Designing a minibinder against a bacterial SnoaL-like domain protein

A histidine stood out on the target's sheet, near an arginine and a run of nonpolar side chains on neighboring strands. The target was a bacterial SnoaL-like domain protein, and the starting design was a 79-residue minibinder. All structures here were modelled, and every verdict on binding was a prediction drawn from those models, with nothing measured.

Target sequence: MTPDDFMRRYEAATNAHDLAGTLELIAEDAVYLFSDRTSHIGKPAIKNALAANFASIRNETYAISGLRWLAASEAVAVCIYEFRWSGEINGEAASGSGRGTSVLRRDDGHWLVAHEHLSSGGLE

Starting binder: RPPLSDADERIVARALVVAALDHHEEEDAGFFERFSDEELVDLAVEAMRARRNGELDDASPDVQRLARNPLLALPPEAR

A model of the two together, with the target as the first chain:
């Protein structure tokens, strides 16, 4: 599995609200920094945050675009991208977008997200 | 596993520094304000190397403080 294939699998699991499948792709010591400026350190905290988001956003679509690799080795890969989501929160339309940076680490032959930084930003 | 190239190592360090600047706790603001962005990347590279080599306790206090910030969880290169 290439880093590019990994990111597409990650996108698909997130978009499906597949909590278990998404968590399998995340390192135990990962750090997630969300665009609402919250920080989630370690897989248990990340699980709680993802579960809350999946529970609160109904009919969500989530997409990554503009994927560029800044670094790619056999052990570590770093990419930047744009993200967009839309759905419903409490019966009302909601959406967000911004830029993302992910650091992937290869543990025992498997790629895992070790770091995800999402920031709110206007697109050009 | 071979170590990251110097260029790739700096790319990783910069990604972690940018995230920390965006998300750090208010109590850390004074520390981050002491340095330019490029100086922070230099410190993060030093932290990554010191951790990889088992030399973090010998590093400068600034490098140690950066390395111990949980937002800068550096990927282990020995896995």
């Amino acid at each position: 599995m290439t880093p590019d294939d990994f990111m597409r699998r990650y996108e698909a699991a997130t978009n499906a609200h597949d909590l278990a499948g998404t968590l399998e792709l995340i390192a135990e010591d990962a750090v997630y920094l969300f665009s609402d400026r919250t920080s989630h350190i370690g897989k248990p905290a990340i699980k709680n945050a993802l579960a809350a988001n999946f529970a609160s956003i109904r009919n969500e679509t989530y997409a990554i675009s503009g994927l560029r690799w800044l670094a790619a080795s056999e052990a570590v890969a770093v990419c930047i991208y744009e993200f967009r989501w839309s759905g419903e929160i409490n019966g009302e339309a909601a959406s967000g977008s911004g830029r993302g940076t992910s650091v992937l680490r290869r543990d025992d032959g498997h790629w895992l997200v070790a770091h995800e930084h999402l920031s709110s930003g206007g697109l050009e | 596993r071979p170590p990251l190239s110097d260029a790739d190592e700096r790319i990783v360090a910069r990604a972690l520094v940018v995230a920390a600047l965006d998300h750090h706790e208010e109590e850390d603001a004074g520390f981050f304000e002491r340095f330019s962005d490029e100086e922070l990347v230099d410190l993060a590279v030093e932290a990554m190397r010191a951790r990889r080599n088992g030399e973090l306790d010998d590093a400068s206090p600034d490098v140690q403080r950066l390395a111990r910030n949980p937002l800068l969880a550096l990927p282990p290169e020995a896995r």

The binder's first helix lay across the sheet, with I11 against target L70, A71 and V78, L16 against target H115, and A19 and D22 against that histidine, H117. Binder H23 followed the helix, and a loop near the binder's C-terminus also reached the target. Each candidate was made from and compared with the reference, the best design up to that point.

Candidate 1. The mutations were R1→L, A15→E and H23→L. Binder R1 had rested on target A75, and A15 had sat just within reach of target V78, T101, V103 and H115. H23 had packed against target L33 and R37 and hydrogen-bonded to the backbone of F34. The candidate ranked far lower, and no reliable complex could be modelled. Leucine could not have kept the histidine's hydrogen bond, and glutamate would have brought charge into a largely nonpolar spot, but the mutations could not be judged separately.

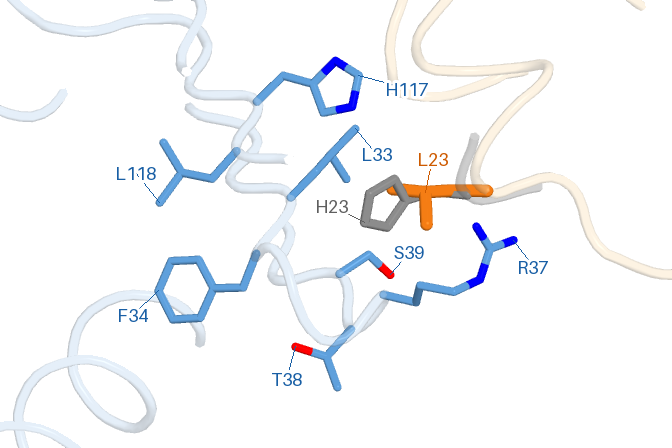
H23→L near target L33, F34 and R37, with the old side chain gray, the new one orange and target residues blue. Dashes in these pictures mark polar contacts in a single prediction; the text counts only contacts that most of the models share.

Candidate 2. L71→N changed a binder loop residue that had lightly brushed target V31, L33, S39, I41 and H115. Predicted binding was greatly reduced. The asparagine kept only faint contact with target L33, S39 and H115, and binder R1 now lay near the like charge of target R105. An amide with no hydrogen-bond partner was probably a poor fit for this mostly nonpolar patch.

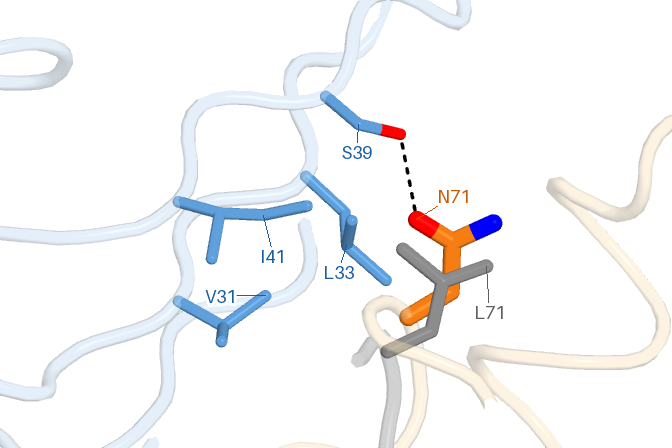
L71→N among target V31, L33, S39 and I41.

Candidate 3. R1→Q, L4→A and L71→A were made together. Binder R1 had lain against target A75 and L4 against target V76, while L71 had sat loosely over the patch around target L33. The candidate ranked higher and became the reference. Q1 and A4 hardly reached the target, but A71 packed against target L33. Binder D8 left target A71 to contact V76 and hydrogen-bond to S73, and binder V12 met target V103. Smaller side chains may have let the binder settle closer, although no mutation could be credited alone.

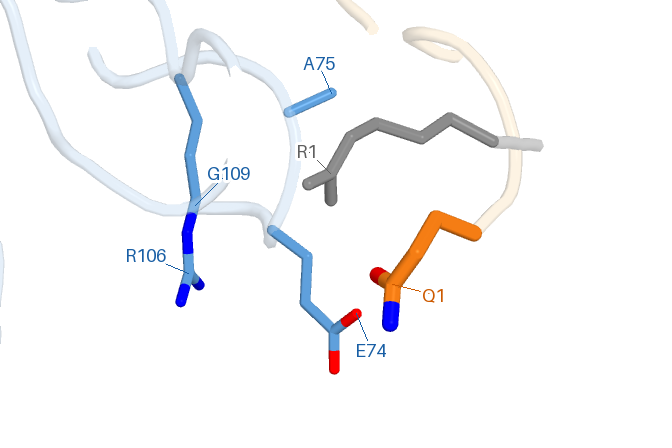
R1→Q beside target E74, A75 and R106.

Candidate 4. L16→Y put an aromatic ring on the binder's first helix, where leucine had packed against target H115. Predicted binding was essentially unchanged, and the reference stayed. Tyrosine leaned on the same histidine and found no new partner, so its extra bulk and hydroxyl apparently added little.

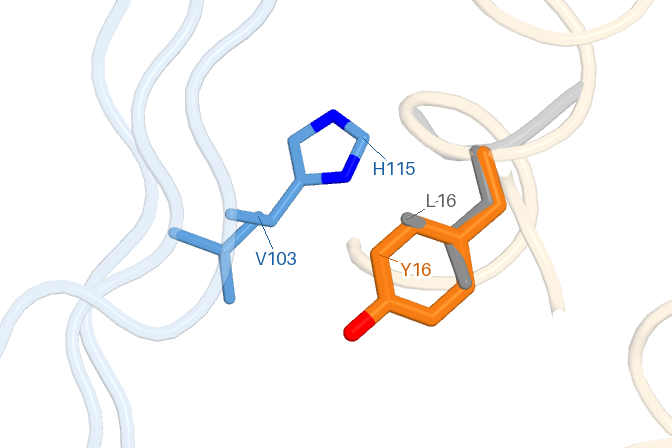
L16→Y next to target V103 and H115.

Candidate 5. L74→N replaced a binder loop leucine that had packed against target A114 and H115. This mutation was expected to enhance affinity, and it joined R1→Q, L4→A and L71→A in the reference. The asparagine lay against target D29 and hydrogen-bonded to its backbone. Binder P75 lost contact with D29, while P76 came to rest on target V103 and A114. The loop seemed to have gained a polar anchor at the edge of the sheet, with proline taking over some of the nonpolar packing.

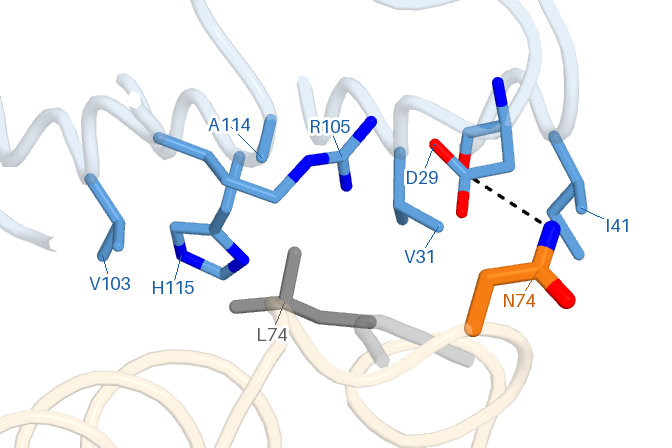
L74→N with target D29, V31, A114 and H115.

Candidate 6. I11→T altered the helix residue seated on target L70, A71 and V78. The candidate ranked level with the reference and was not kept. Threonine reached the same residues, probably because it shares isoleucine's branched shape and still offers a methyl group.

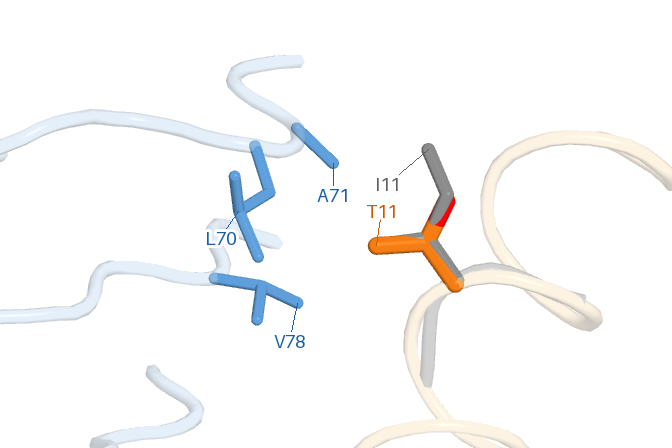
I11→T against target L70, A71 and V78.

Candidate 7. This candidate combined V18→L, D22→E and A73→M. Binder V18 had only grazed target H117, and A73 had packed against target I41. D22 had formed a salt bridge with target R37, and had both packed against and hydrogen-bonded to H117. Predicted binding stayed about the same, so the reference stood. E22 kept the hydrogen bond to H117 but traded the salt bridge for a bond from its own backbone to R37. L18 now packed on target H117, A19 gained target L33, and M73 remained on target I41. Added packing may have offset the lost salt bridge.

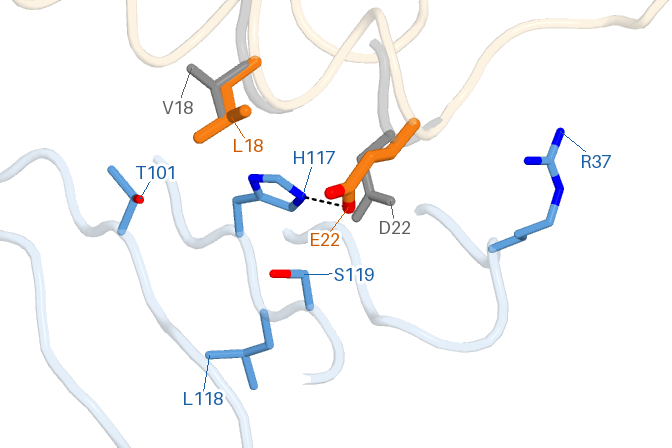
D22→E and V18→L near target R37, H117 and S119.

Candidate 8. The mutations were D22→Y, H23→K and P70→V. Binder D22 had engaged target R37 and H117, H23 had contacted target L33, R37 and the F34 backbone, and P70 had rested on target S39. The ranking fell far below the reference, with no dependable binding geometry. Removing an acid and adding a lysine beside target R37 plausibly disrupted the polar contacts there, though the loss of the loop's rigid proline could also have contributed.

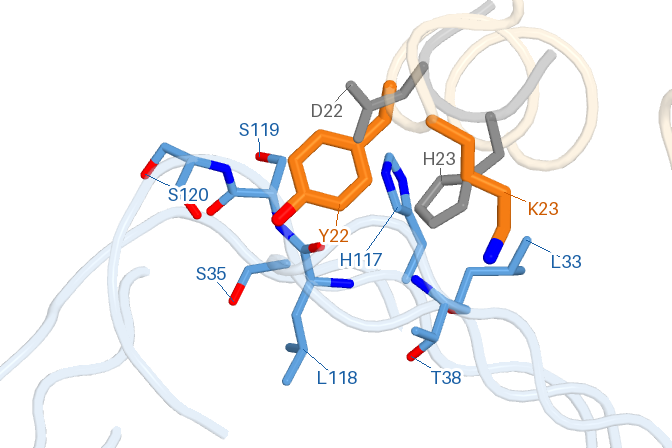
H23→K and D22→Y, laid onto the earlier design's pose, near target L33, S35 and H117.

Candidate 9. Q1→R restored arginine at the binder's N-terminus, where glutamine had made no lasting contact. The mutation was expected to leave affinity about where it was, and Q1 stayed. The arginine packed against target R105 and D107, formed a salt bridge with D107 and hydrogen-bonded to the backbone of R106. Repulsion from R105, or the cost of ordering a mobile chain end, may have cancelled these gains.

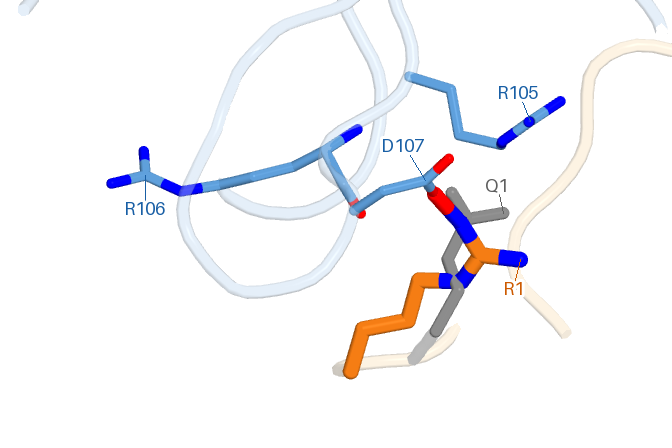
Q1→R alongside target R105, R106 and D107.

Candidate 10. P3→K, V12→A and D22→I came together. Binder P3 had no regular partner, V12 had skimmed target V76, V78 and V103, and D22 had bridged target R37 and H117. Predicted binding was sharply reduced, and the modelling produced no trustworthy complex. Isoleucine could supply neither the aspartate's charge nor its side-chain hydrogen bond, making it a likely cause, but the other mutations were not excluded.

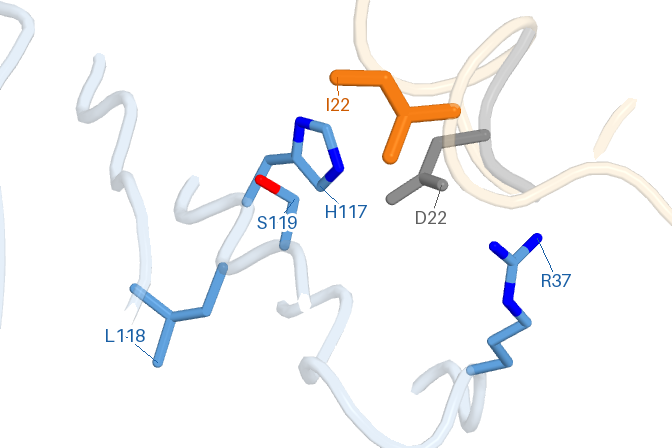
D22→I, laid onto the earlier design's pose, near target R37, H117 and S119.

Candidate 11. The mutations were Q1→G, A19→F and A73→F. Binder Q1 had been largely free of the target, whereas A19 had packed against target H117 and A73 against target I41. This candidate ranked far lower and had no convincing placement on the target. Crowding was a reasonable guess, since large rings replaced closely packed methyl groups. Position 73 had accepted methionine in candidate 7, which cast somewhat more suspicion on position 19.

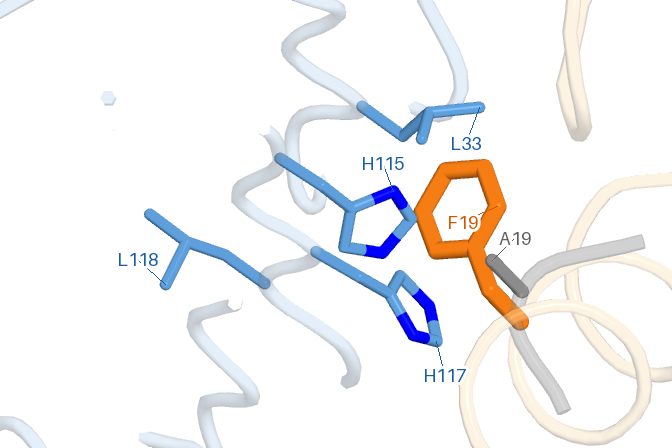
A19→F, laid onto the earlier design's pose, near target L33, H115 and H117.

Candidate 12. V12→I, L16→M and D22→V all fell in the first helix. Binder V12 had been in light contact with target V76, V78 and V103, L16 had lain on target H115, and D22 had bonded to target R37 and H117. The combination was expected to reduce affinity greatly. The binder shifted, leaving V22 only faintly touching target R99 and S119. I12 packed on target V76, M16 kept target H115, and A15 gained target V78. However, I11 lost target L70 and V78, and H23 lost its hydrogen bond to target F34. Losing the acid may have let the helix slip.

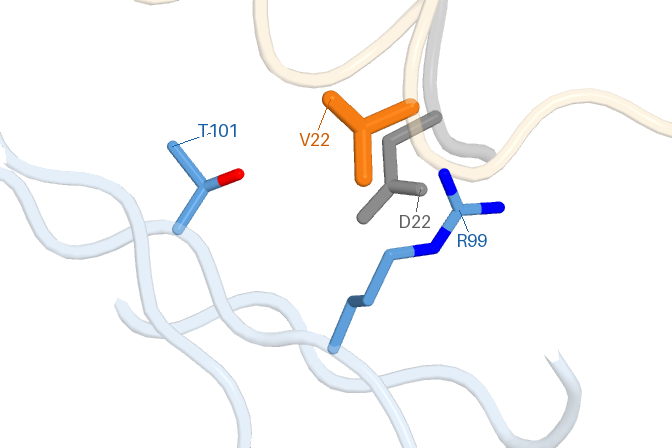
D22→V near target R99 and T101, with the old binder laid onto the new pose.

Candidate 13. Here the mutations were I11→N, V12→L and E77→D. Binder I11 had occupied the patch of target L70, A71 and V78, V12 had brushed target V76, V78 and V103, and E77 had just reached target R105. The candidate dropped far below the reference, and its position on the target was unresolved. Asparagine lacks the branched, methyl-bearing shape common to isoleucine and threonine, so it may have suited that patch poorly. Its effect was not isolated.

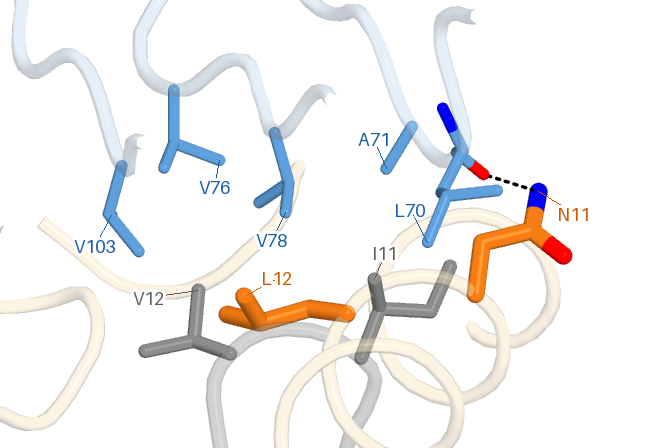
I11→N and V12→L by target L70, A71, V76, V78 and V103.

Candidate 14. N69→Q, L72→F and E77→S changed the binder's C-terminal loop. N69 and L72 had no persistent target contacts, and E77 had been at the fringe of target R105. Predicted binding was little changed, and none of these mutations was carried forward. Q69 and F72 stayed clear of the target and S77 still only grazed R105, suggesting that these positions contributed little to the interface.

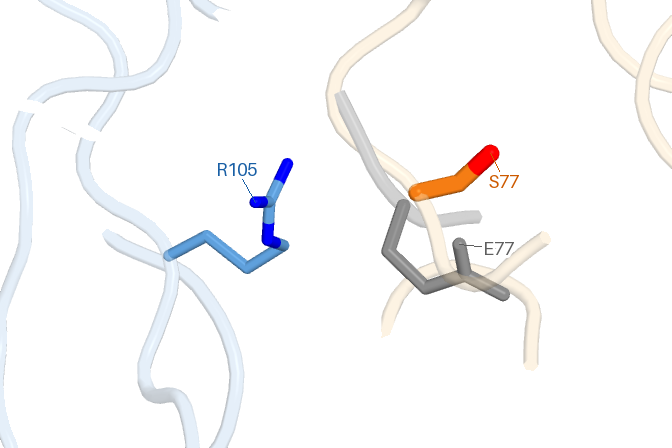
E77→S near target R105.

Candidate 15. L16→F replaced the binder leucine lying against target H115. The candidate ranked lower. Phenylalanine still packed on H115, but binder P76 lost its contact with target A114. Size alone was an unconvincing explanation because tyrosine had been tolerated here, and the contacts did not reveal why the two rings differed.

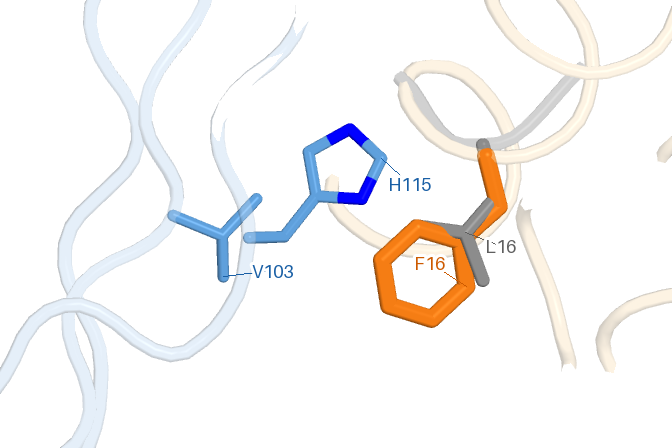
L16→F beside target V103 and H115.

Candidate 16. A71→V enlarged the binder residue packed against target L33. Predicted binding was reduced. Valine kept that contact, but the loop around it moved: P70 switched from target S39 to I41, A73 lost I41, and N74 lost its hydrogen bond to the target D29 backbone. The branched side chain probably pushed the loop out of a fit that alanine allowed.

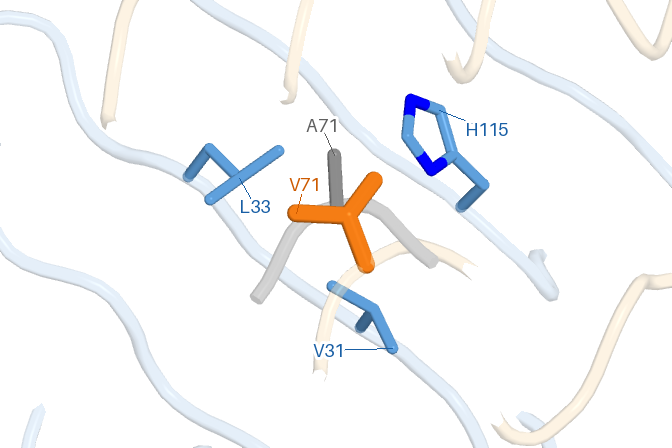
A71→V with target V31, L33 and H115.

Candidate 17. Q1→F, A4→R and N74→K were introduced together. Binder Q1 had lacked a stable partner, A4 had scarcely met target V76, and N74 had packed on target D29 and bonded to its backbone. A large loss of affinity was predicted. F1 packed against target V103, R105 and A114, while binder P76 lost A114. R4 only grazed target A75, and K74 only grazed target I41, forming no salt bridge with D29. The loop had apparently lost its anchor, and the phenylalanine may also have competed with P76 for the same surface.

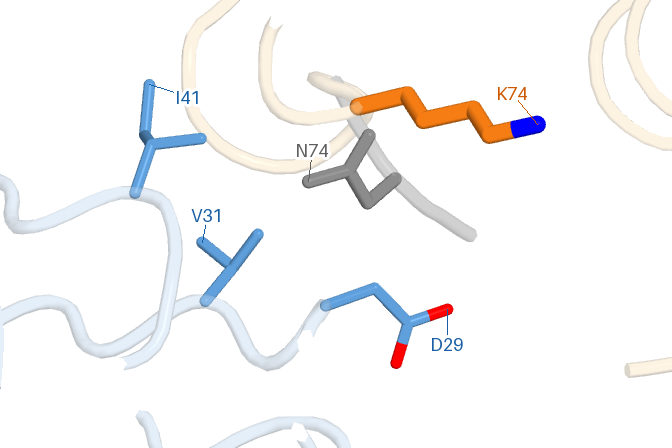
N74→K near target D29, V31 and I41.

Candidate 18. V12→I added a carbon to a binder residue that had loosely faced target V76, V78 and V103. The candidate ranked about the same, and V12 was retained. Isoleucine packed more closely on target V76 without evident benefit. This suggested that the drop in candidate 12 had involved L16→M, D22→V or the combination.

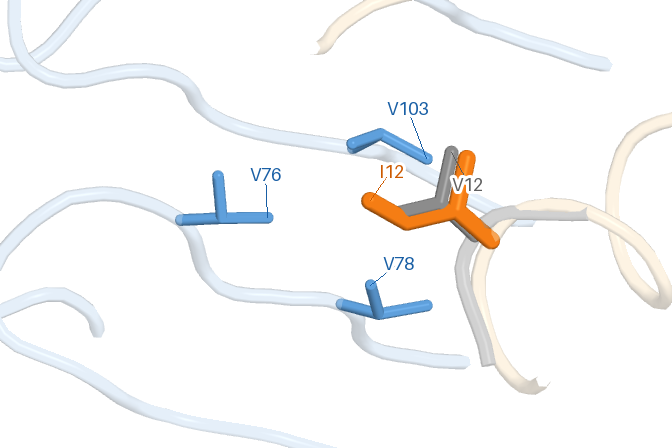
V12→I facing target V76, V78 and V103.

Candidate 19. The mutations were D22→L, N74→D and P76→I. Binder D22 had held target R37 and H117, N74 had bonded to the target D29 backbone, and P76 had covered target V103 and A114. The candidate ranked far lower, and the binder took up a different pose. L22 packed on target I80, R99 and L123, with its backbone hydrogen-bonded to R99. I76 moved to target V76, and D74 had no lasting contact. Both polar anchors were gone, and an acid at position 74 may have been repelled by target D29.

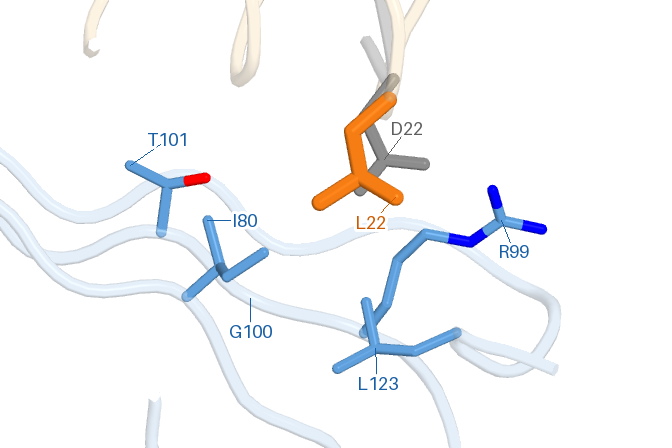
D22→L near target I80, R99 and L123, with the old binder laid onto the new pose.

The best design overall was candidate 5, carrying R1→Q, L4→A, L71→A and L74→N. It ranked higher than the starting design, and its interface was predicted with confidence.

Final binder: QPPASDADERIVARALVVAALDHHEEEDAGFFERFSDEELVDLAVEAMRARRNGELDDASPDVQRLARNPALANPPEAR

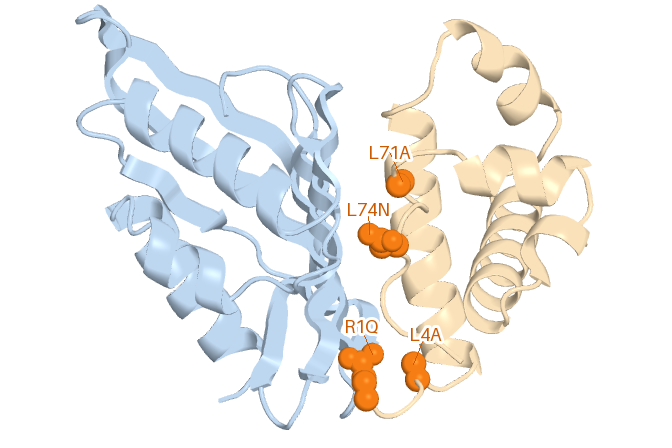
The final complex, with the target pale blue, the binder pale orange and side chains that differ from the start shown as orange spheres.

The predictions favored a binder that covered the sheet with compact side chains and held it through a few polar contacts. At the end of the first helix, they favored an acid at binder position 22 facing target R37 and H117, with H23 on target L33 and the F34 backbone. Every candidate that removed the acid or the histidine ranked far lower, though each also carried other mutations. Along the helix, the favored pattern was D8 bonded to target S73, isoleucine or threonine at position 11 on target L70, A71 and V78, L16 on target H115, and a small A19 against target H117.

In the C-terminal loop, the models favored alanine at binder position 71 against target L33, asparagine at 74 for the target D29 backbone, and P76 over target V103 and A114, with P70 and A73 resting on target S39 and I41. The clearest things to avoid were asparagine or valine at position 71 and phenylalanine at 16. Mixed candidates also cautioned against charge at 15 or 74, asparagine at 11 and a ring at 19. Extra contacts from position 1 or 12 brought no predicted gain.